Interviewer: The target is FabG, a bacterial enzyme of fatty acid synthesis, and the starting design is a 93-residue minibinder.

Target sequence: MNNMKKLLILVGAGKGLGNAIAKEFASHDFRVALIARNAENLTAYRQEFQALGYEVMTQVADALYPETLTKAINAIQAEWGTCDALVYNVGITELDNDRPITNELLMQRYQIDAASAYHCAMLVATPEFAAKQGAIIFTGGGFAKTFQPILALKPLCIDKAALNAMNIVLHHLLAPQGIFVGSVLVSNVIQPNDPKYAPDVIAKAYWKMYCERDEFELLY

Starting design: GDDDAVERILDSLREEMRERGVDESTIEALIDAIKGSGVLRRIAEIASDPDDLRKAAKLVLDVLIAMAAGAGIDADELLDQLEEAIEEIRRRR

Backbone model:
């Protein structure tokens, strides 16, 4: 057992960018805890990480219900100690299609895409996290900076703009405590084998931000 | 034929993306992503119905604009959703 390894909590594990971020940190001798909604997917992800020789655990949670995130994060930290980094990589990418975008839907999407990121940030922002020079990193979209609406994904584009504002607020709120908050604003679609936008290439920007902390709003 | 309808859709998509300011290299990368997926096959299956074809073209454009706008979304996830939506149009024929 390696008690000196640092710990990443990744909220929003998935085959694309989420798992790539976790693999990038694991390749730098981090233990990783993967949080996602689907237990069967998490089982597959754990097996993949273990096959690569990485220390990994999984927890099921649903960002619509922030108490499930609290339980998952508390369970991880009870077992492996206070994390050194938390990445919030959650967003609902379901196309709007012809469905009405009701007030209820907007509120639910806001909880998932934005408010639960704030919740996770404040949950881990403890004196012990600060003592480890803890970092919180959000996944955003480049449209949030020079906002251009995506009409096929109305709640998501609204919520990622809100998340970008939350990043700025939290960066300034938590800096006096020695806690870093930043965001990687991905400006294009994520595609395998793309020289800039392949998941494994984008993931290096998260690692760089964790290490260097010389900018907190990276337009990628 | 079906190939003609598909080619007309692709040309229309290129033009629409240009009108919205998407650069040519991005347009061609997105068209290549469509070609590498099952989307064109789904379009060909409904090409005989002009209303279905028009609806499918709108869905494809919406997804391509989302991809070009830098949503930070996995392309395969969007393309899988697009294939499913077009398949739904076909099932209603």

How does the binder sit?

Designer: Mostly against target loops, using helix 4, helix 5 and the loop between them. On helix 4, D62, V63, M67 and A69 rest against the target's A152, L95, V189 and I150, respectively. The binder's I73 lies against the target's T93 and L156, while I73 and A75 make backbone hydrogen bonds with the target's I190. On helix 5, E77 and Q81 hydrogen-bond to the target's stretch from T93 to L95. Every structure and binding effect we discuss is a computational prediction, with nothing measured.

Interviewer: Each step changes the template, meaning the best design so far. Is the A66D variant a stronger binder?

Designer: No, it's predicted to be weaker. A66, on helix 4, only grazes the target's I150 and L153. With aspartate there, the complex has no reliable predicted arrangement, so I can't describe new contacts. A charge beside those hydrophobic side chains is plausibly costly. The template stays.

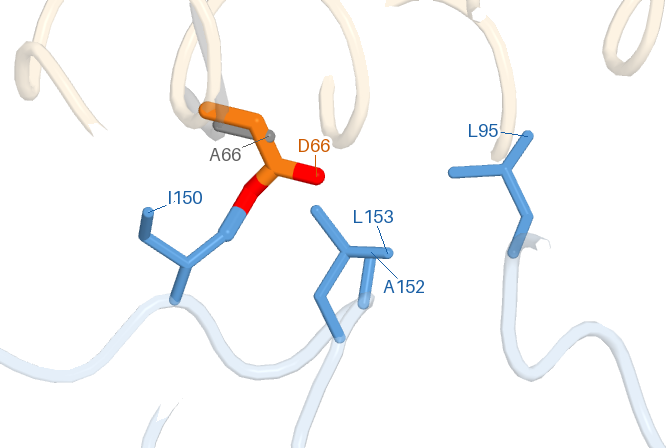
A66D near the target's L95, I150, A152 and L153, with the old side chain gray, the new one orange and target residues blue. Only one of the repeated predictions is pictured each time, with dashes for its possible hydrogen bonds; the description keeps to bonds found in a majority of the models.

Interviewer: Is Q81Y an upgrade?

Designer: No, a predicted downgrade, and we leave it. Q81, on helix 5, hydrogen-bonds to the backbone of the target's T93 and L95 and leans on E94 and L95. The tyrosine variant can't be placed with confidence. I suspect a rigid ring can't reproduce the fit of glutamine's flexible amide.

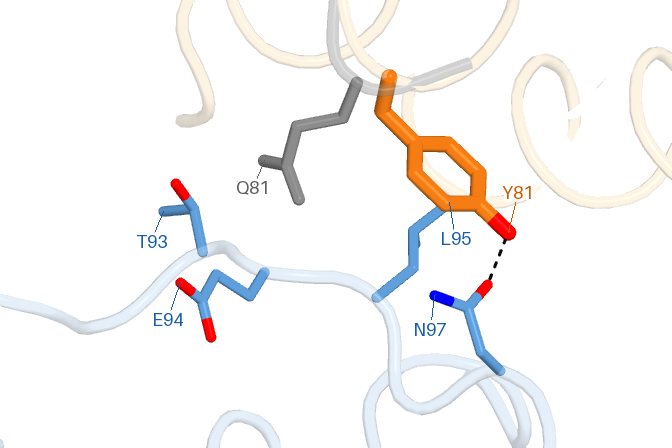
Q81Y with the target's T93, E94, L95 and N97.

Interviewer: Were the binder to carry L78M, how would it fare against the target?

Designer: Likely better than the template, by prediction. L78, on helix 5, just brushes the target's T93 and L95, whereas methionine settles against L95, perhaps because its unbranched chain reaches farther. Other contacts shift too. The binder's A71 gains a backbone hydrogen bond with the target's V186, and R92 forms a salt bridge with the target's D98. The binder's I73 gains packing on the target's L153 and loses it on T93. The benefit may be spread among these. M78 joins the template.

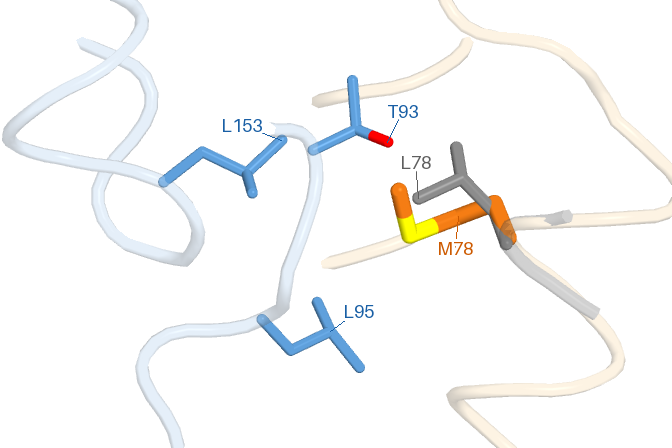
L78M beside the target's T93, L95 and L153.

Interviewer: Does D74E make a stronger binder?

Designer: Yes, stronger in the prediction. D74, in the loop between helices 4 and 5, makes only glancing contact with the target's G16, V189 and I190. Glutamate hydrogen-bonds to the backbone of the target's L17 and packs against I190. The charge is unchanged, so the extra methylene probably supplies the necessary reach. E74 is carried forward.

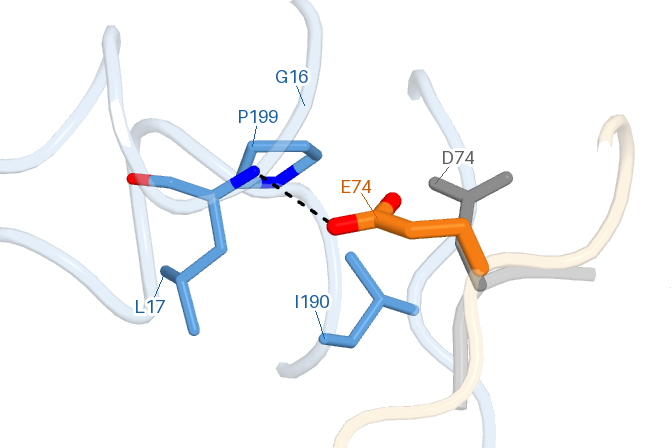
D74E with the target's G16, L17, I190 and P199.

Interviewer: Is E74G an upgrade?

Designer: No, it's a computed downgrade. Glycine gives up the hydrogen bond to the target's L17 and is left skimming V189 and I190. Next door, the binder's I73 loses its packing on the target's L153. This suggests the glutamate helps seat the surrounding loop, and we keep it.

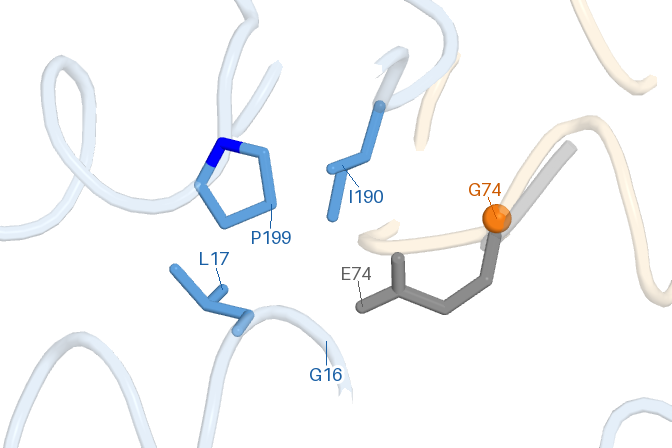
E74G with the target's G16, L17, I190 and P199.

Interviewer: How would the binder fare with A71G, in that same loop?

Designer: It's expected to do better than the template. A71 packs against the target's F143 and makes a backbone hydrogen bond with V186. Glycine loses the packing and retains the bond, so the contacts don't explain the gain. It may let the loop turn with less strain, since glycine tolerates backbone angles that alanine disfavors. G71 enters the template.

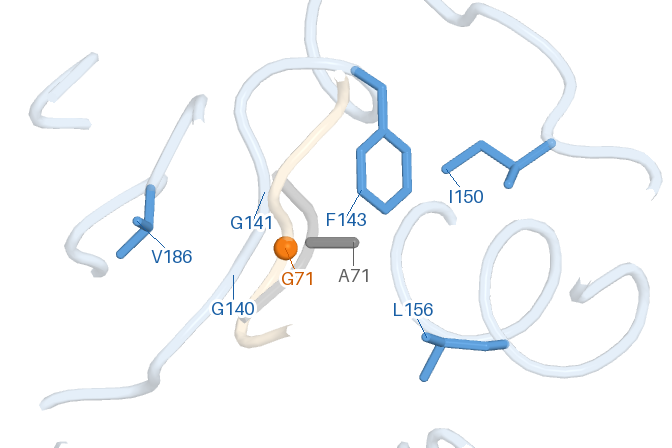
A71G among the target's G140, G141, F143, I150, L156 and V186.

Interviewer: Is the Q81F variant a stronger binder?

Designer: No, it's predicted to be far weaker. Phenylalanine lies against the target's T93 and E94, but glutamine's hydrogen bonds to the target backbone are gone, as is its packing on L95. The binder's M78 also takes over from I73 against the target's L153. With both aromatic replacements faring worse, I infer that this site favors the amide over a ring. Q81 remains.

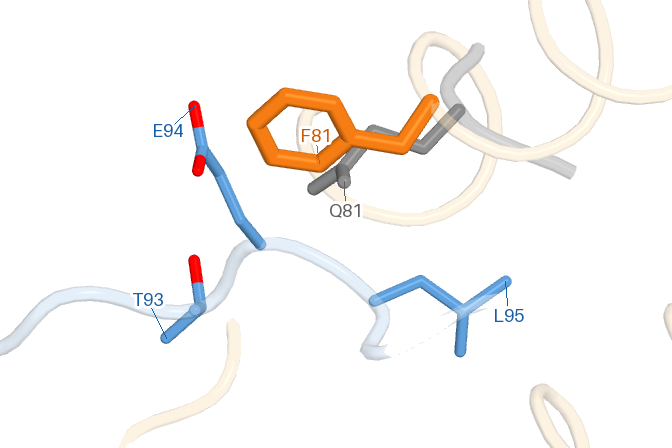
Q81F against the target's T93, E94 and L95.

Interviewer: Would V63I count as an upgrade?

Designer: No, the prediction makes it a downgrade. On helix 4, valine and isoleucine both rest against the target's L95, so the contacts offer no clear reason. Perhaps valine already fills the available room. The template keeps V63.

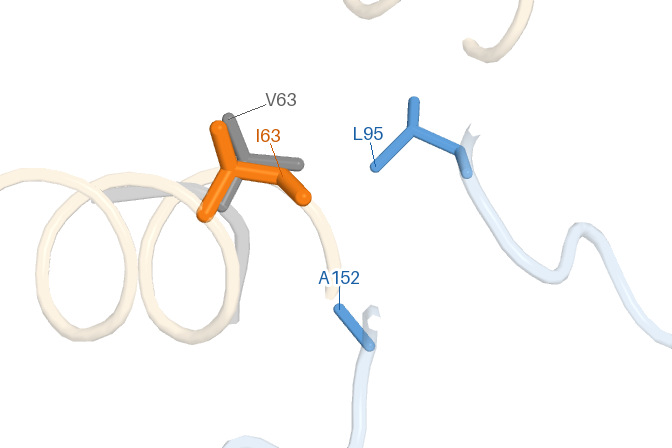
V63I beside the target's L95 and A152.

Interviewer: If the binder carried M67F, how would it compare?

Designer: Likely worse than the template, as modelled. At this helix 4 position, both residues pack on the target's V189 and share a backbone hydrogen bond with it. The differences lie elsewhere. The binder's A69 and M78 gain packing on the target's F143 and L153, respectively. However, the template's hydrogen bond from T26 to the target's N188 disappears, along with A75's packing on the target's Q191. The ring may nudge the binder away from that target loop. M67 stays.

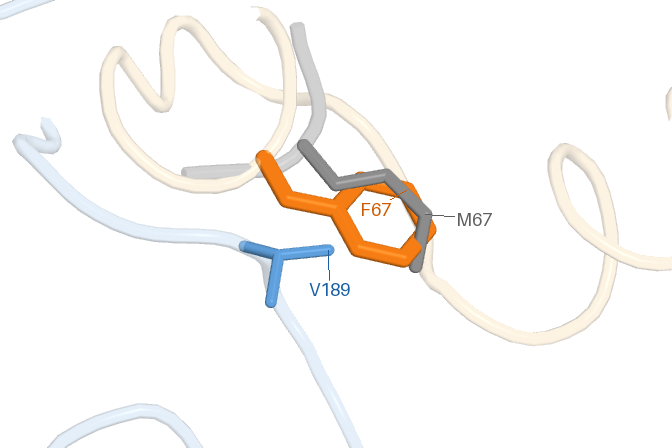
M67F against the target's V189.

Interviewer: Does A68M bind more strongly?

Designer: No, its computed binding is weaker. A68, on helix 4, is in faint contact with the target's S187 and N188, and methionine gets no better purchase. The binder's T26 again loses its hydrogen bond to the target's N188, so the added bulk may disturb that pairing. We retain alanine.

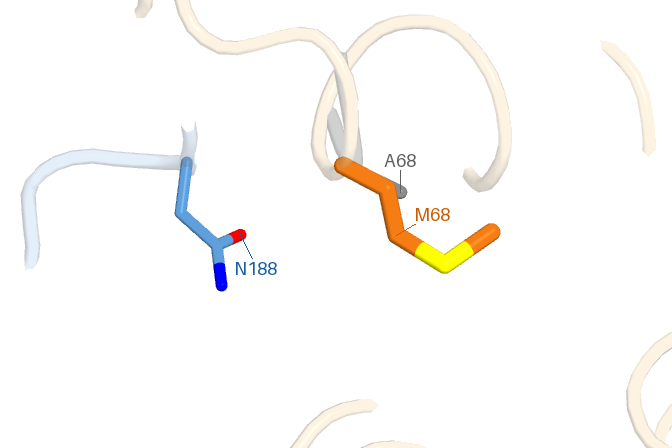
A68M near the target's N188.

Interviewer: Is A29K an upgrade?

Designer: Yes, a predicted upgrade. A29, on helix 2, scarcely reaches the target's Q191. Lysine extends to hydrogen-bond with the target's N188 and form a salt bridge with D194. A long, positively charged side chain seems well matched to this polar patch and its acidic partner. K29 becomes part of the template.

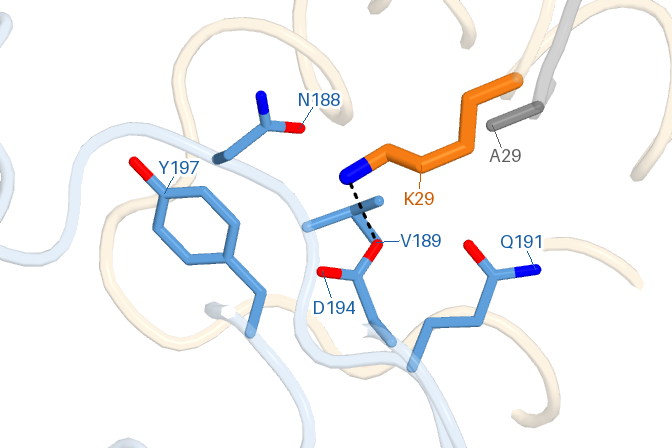
A29K with the target's N188, V189, Q191, D194 and Y197.

Interviewer: Were the binder to carry A85E, how would it fare?

Designer: Likely on par with the template, the prediction says. A85, on helix 5, lightly touches the target's L95 and N97. Glutamate hydrogen-bonds to N97 and packs against it, but the binder's Q81 stops packing on the target's E94. The gain and loss may cancel. The template is unchanged.

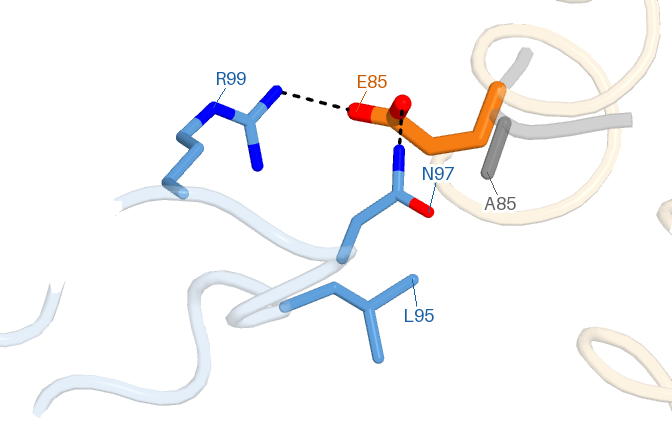
A85E near the target's L95, N97 and R99.

Interviewer: Is the A33I variant a stronger binder?

Designer: No, it's predicted to bind about as well. On helix 2, isoleucine turns alanine's slight contact with the target's Q191 into proper packing. Hydrophobic bulk against a polar side chain may simply be worth little. A33 stays.

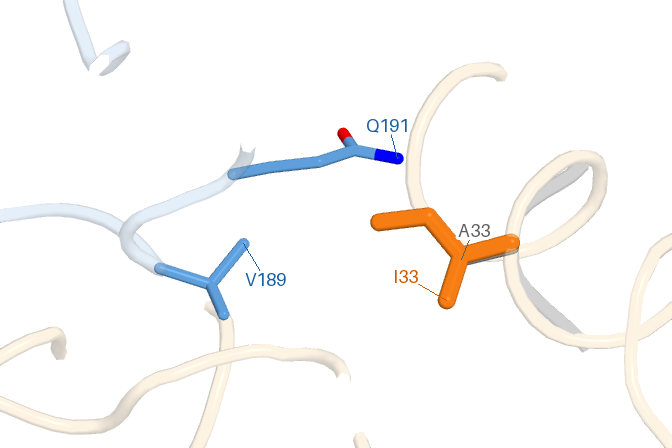
A33I beside the target's V189 and Q191.

Interviewer: Is E45A an upgrade?

Designer: No, more of a sidegrade in the prediction. The position is on helix 3, where neither glutamate nor alanine makes lasting contact with the target. That probably explains why removing the charge matters so little. We keep E45.

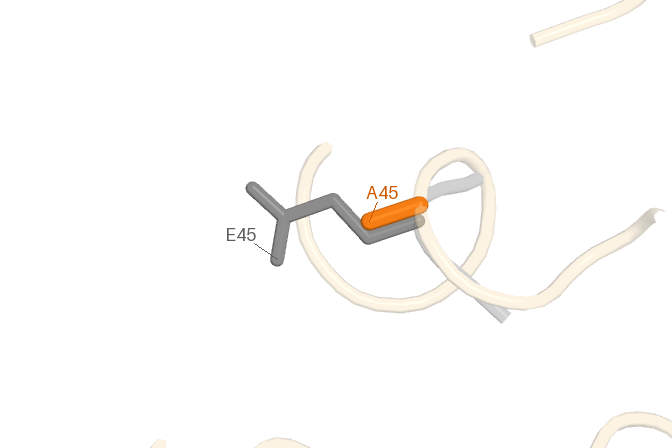
E45A, with no target residue close enough to be drawn.

Interviewer: How would the binder do with E74S?

Designer: It's expected to do worse than the template. In this loop position, glutamate packs on the target's G16 and I190 and hydrogen-bonds to the backbone of L17. Serine merely grazes V189 and I190, and the binder's I73 loses the target's L153, as it does with glycine. Aspartate, glycine and serine all appear too short to do glutamate's job, so E74 remains.

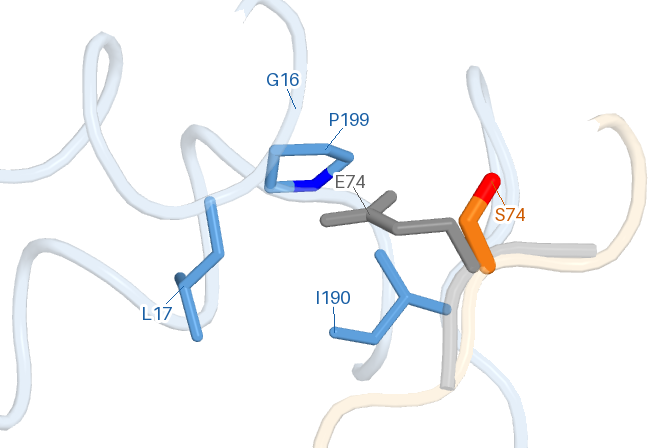
E74S with the target's G16, L17, I190 and P199.

Interviewer: Which design is best overall?

Designer: The one carrying A29K+A71G+D74E+L78M. It's predicted to bind far better than the start, and its interface is modelled with confidence.

Final design: GDDDAVERILDSLREEMRERGVDESTIEKLIDAIKGSGVLRRIAEIASDPDDLRKAAKLVLDVLIAMAAGGGIEADEMLDQLEEAIEEIRRRR

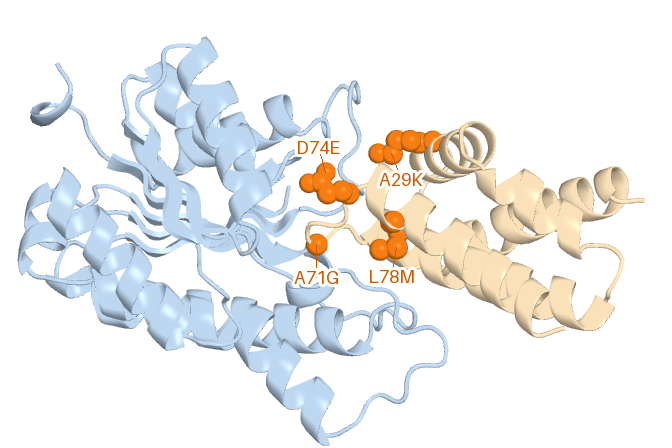
The whole final complex, with the target pale blue, the binder pale orange and the side chains that differ from the start as orange spheres.

Interviewer: What does this target want from a binder?

Designer: The predictions favor a binder that follows the target's V186 to I190 stretch, with backbone hydrogen bonds from binder positions 67, 71, 73 and 75. Glycine is preferred to alanine at 71. Hydrophobic side chains of small or moderate size supply the packing: V63 and M78 on the target's L95, M67 on V189, A69 on F143 and I150, and I73 on T93 and L153.

They also favor polar side chains that reach their partners. The binder's E74 and Q81 hydrogen-bond to target backbone, K29 joins T26 at the target's N188 and pairs with D194, and R92 pairs with the target's D98.

They weigh against aspartate at binder position 66, aromatic rings at 67 and 81, extra bulk at 63 and 68, and shorter side chains at 74. An added contact doesn't guarantee a gain, as the replacements at 33 and 85 leave predicted binding about the same.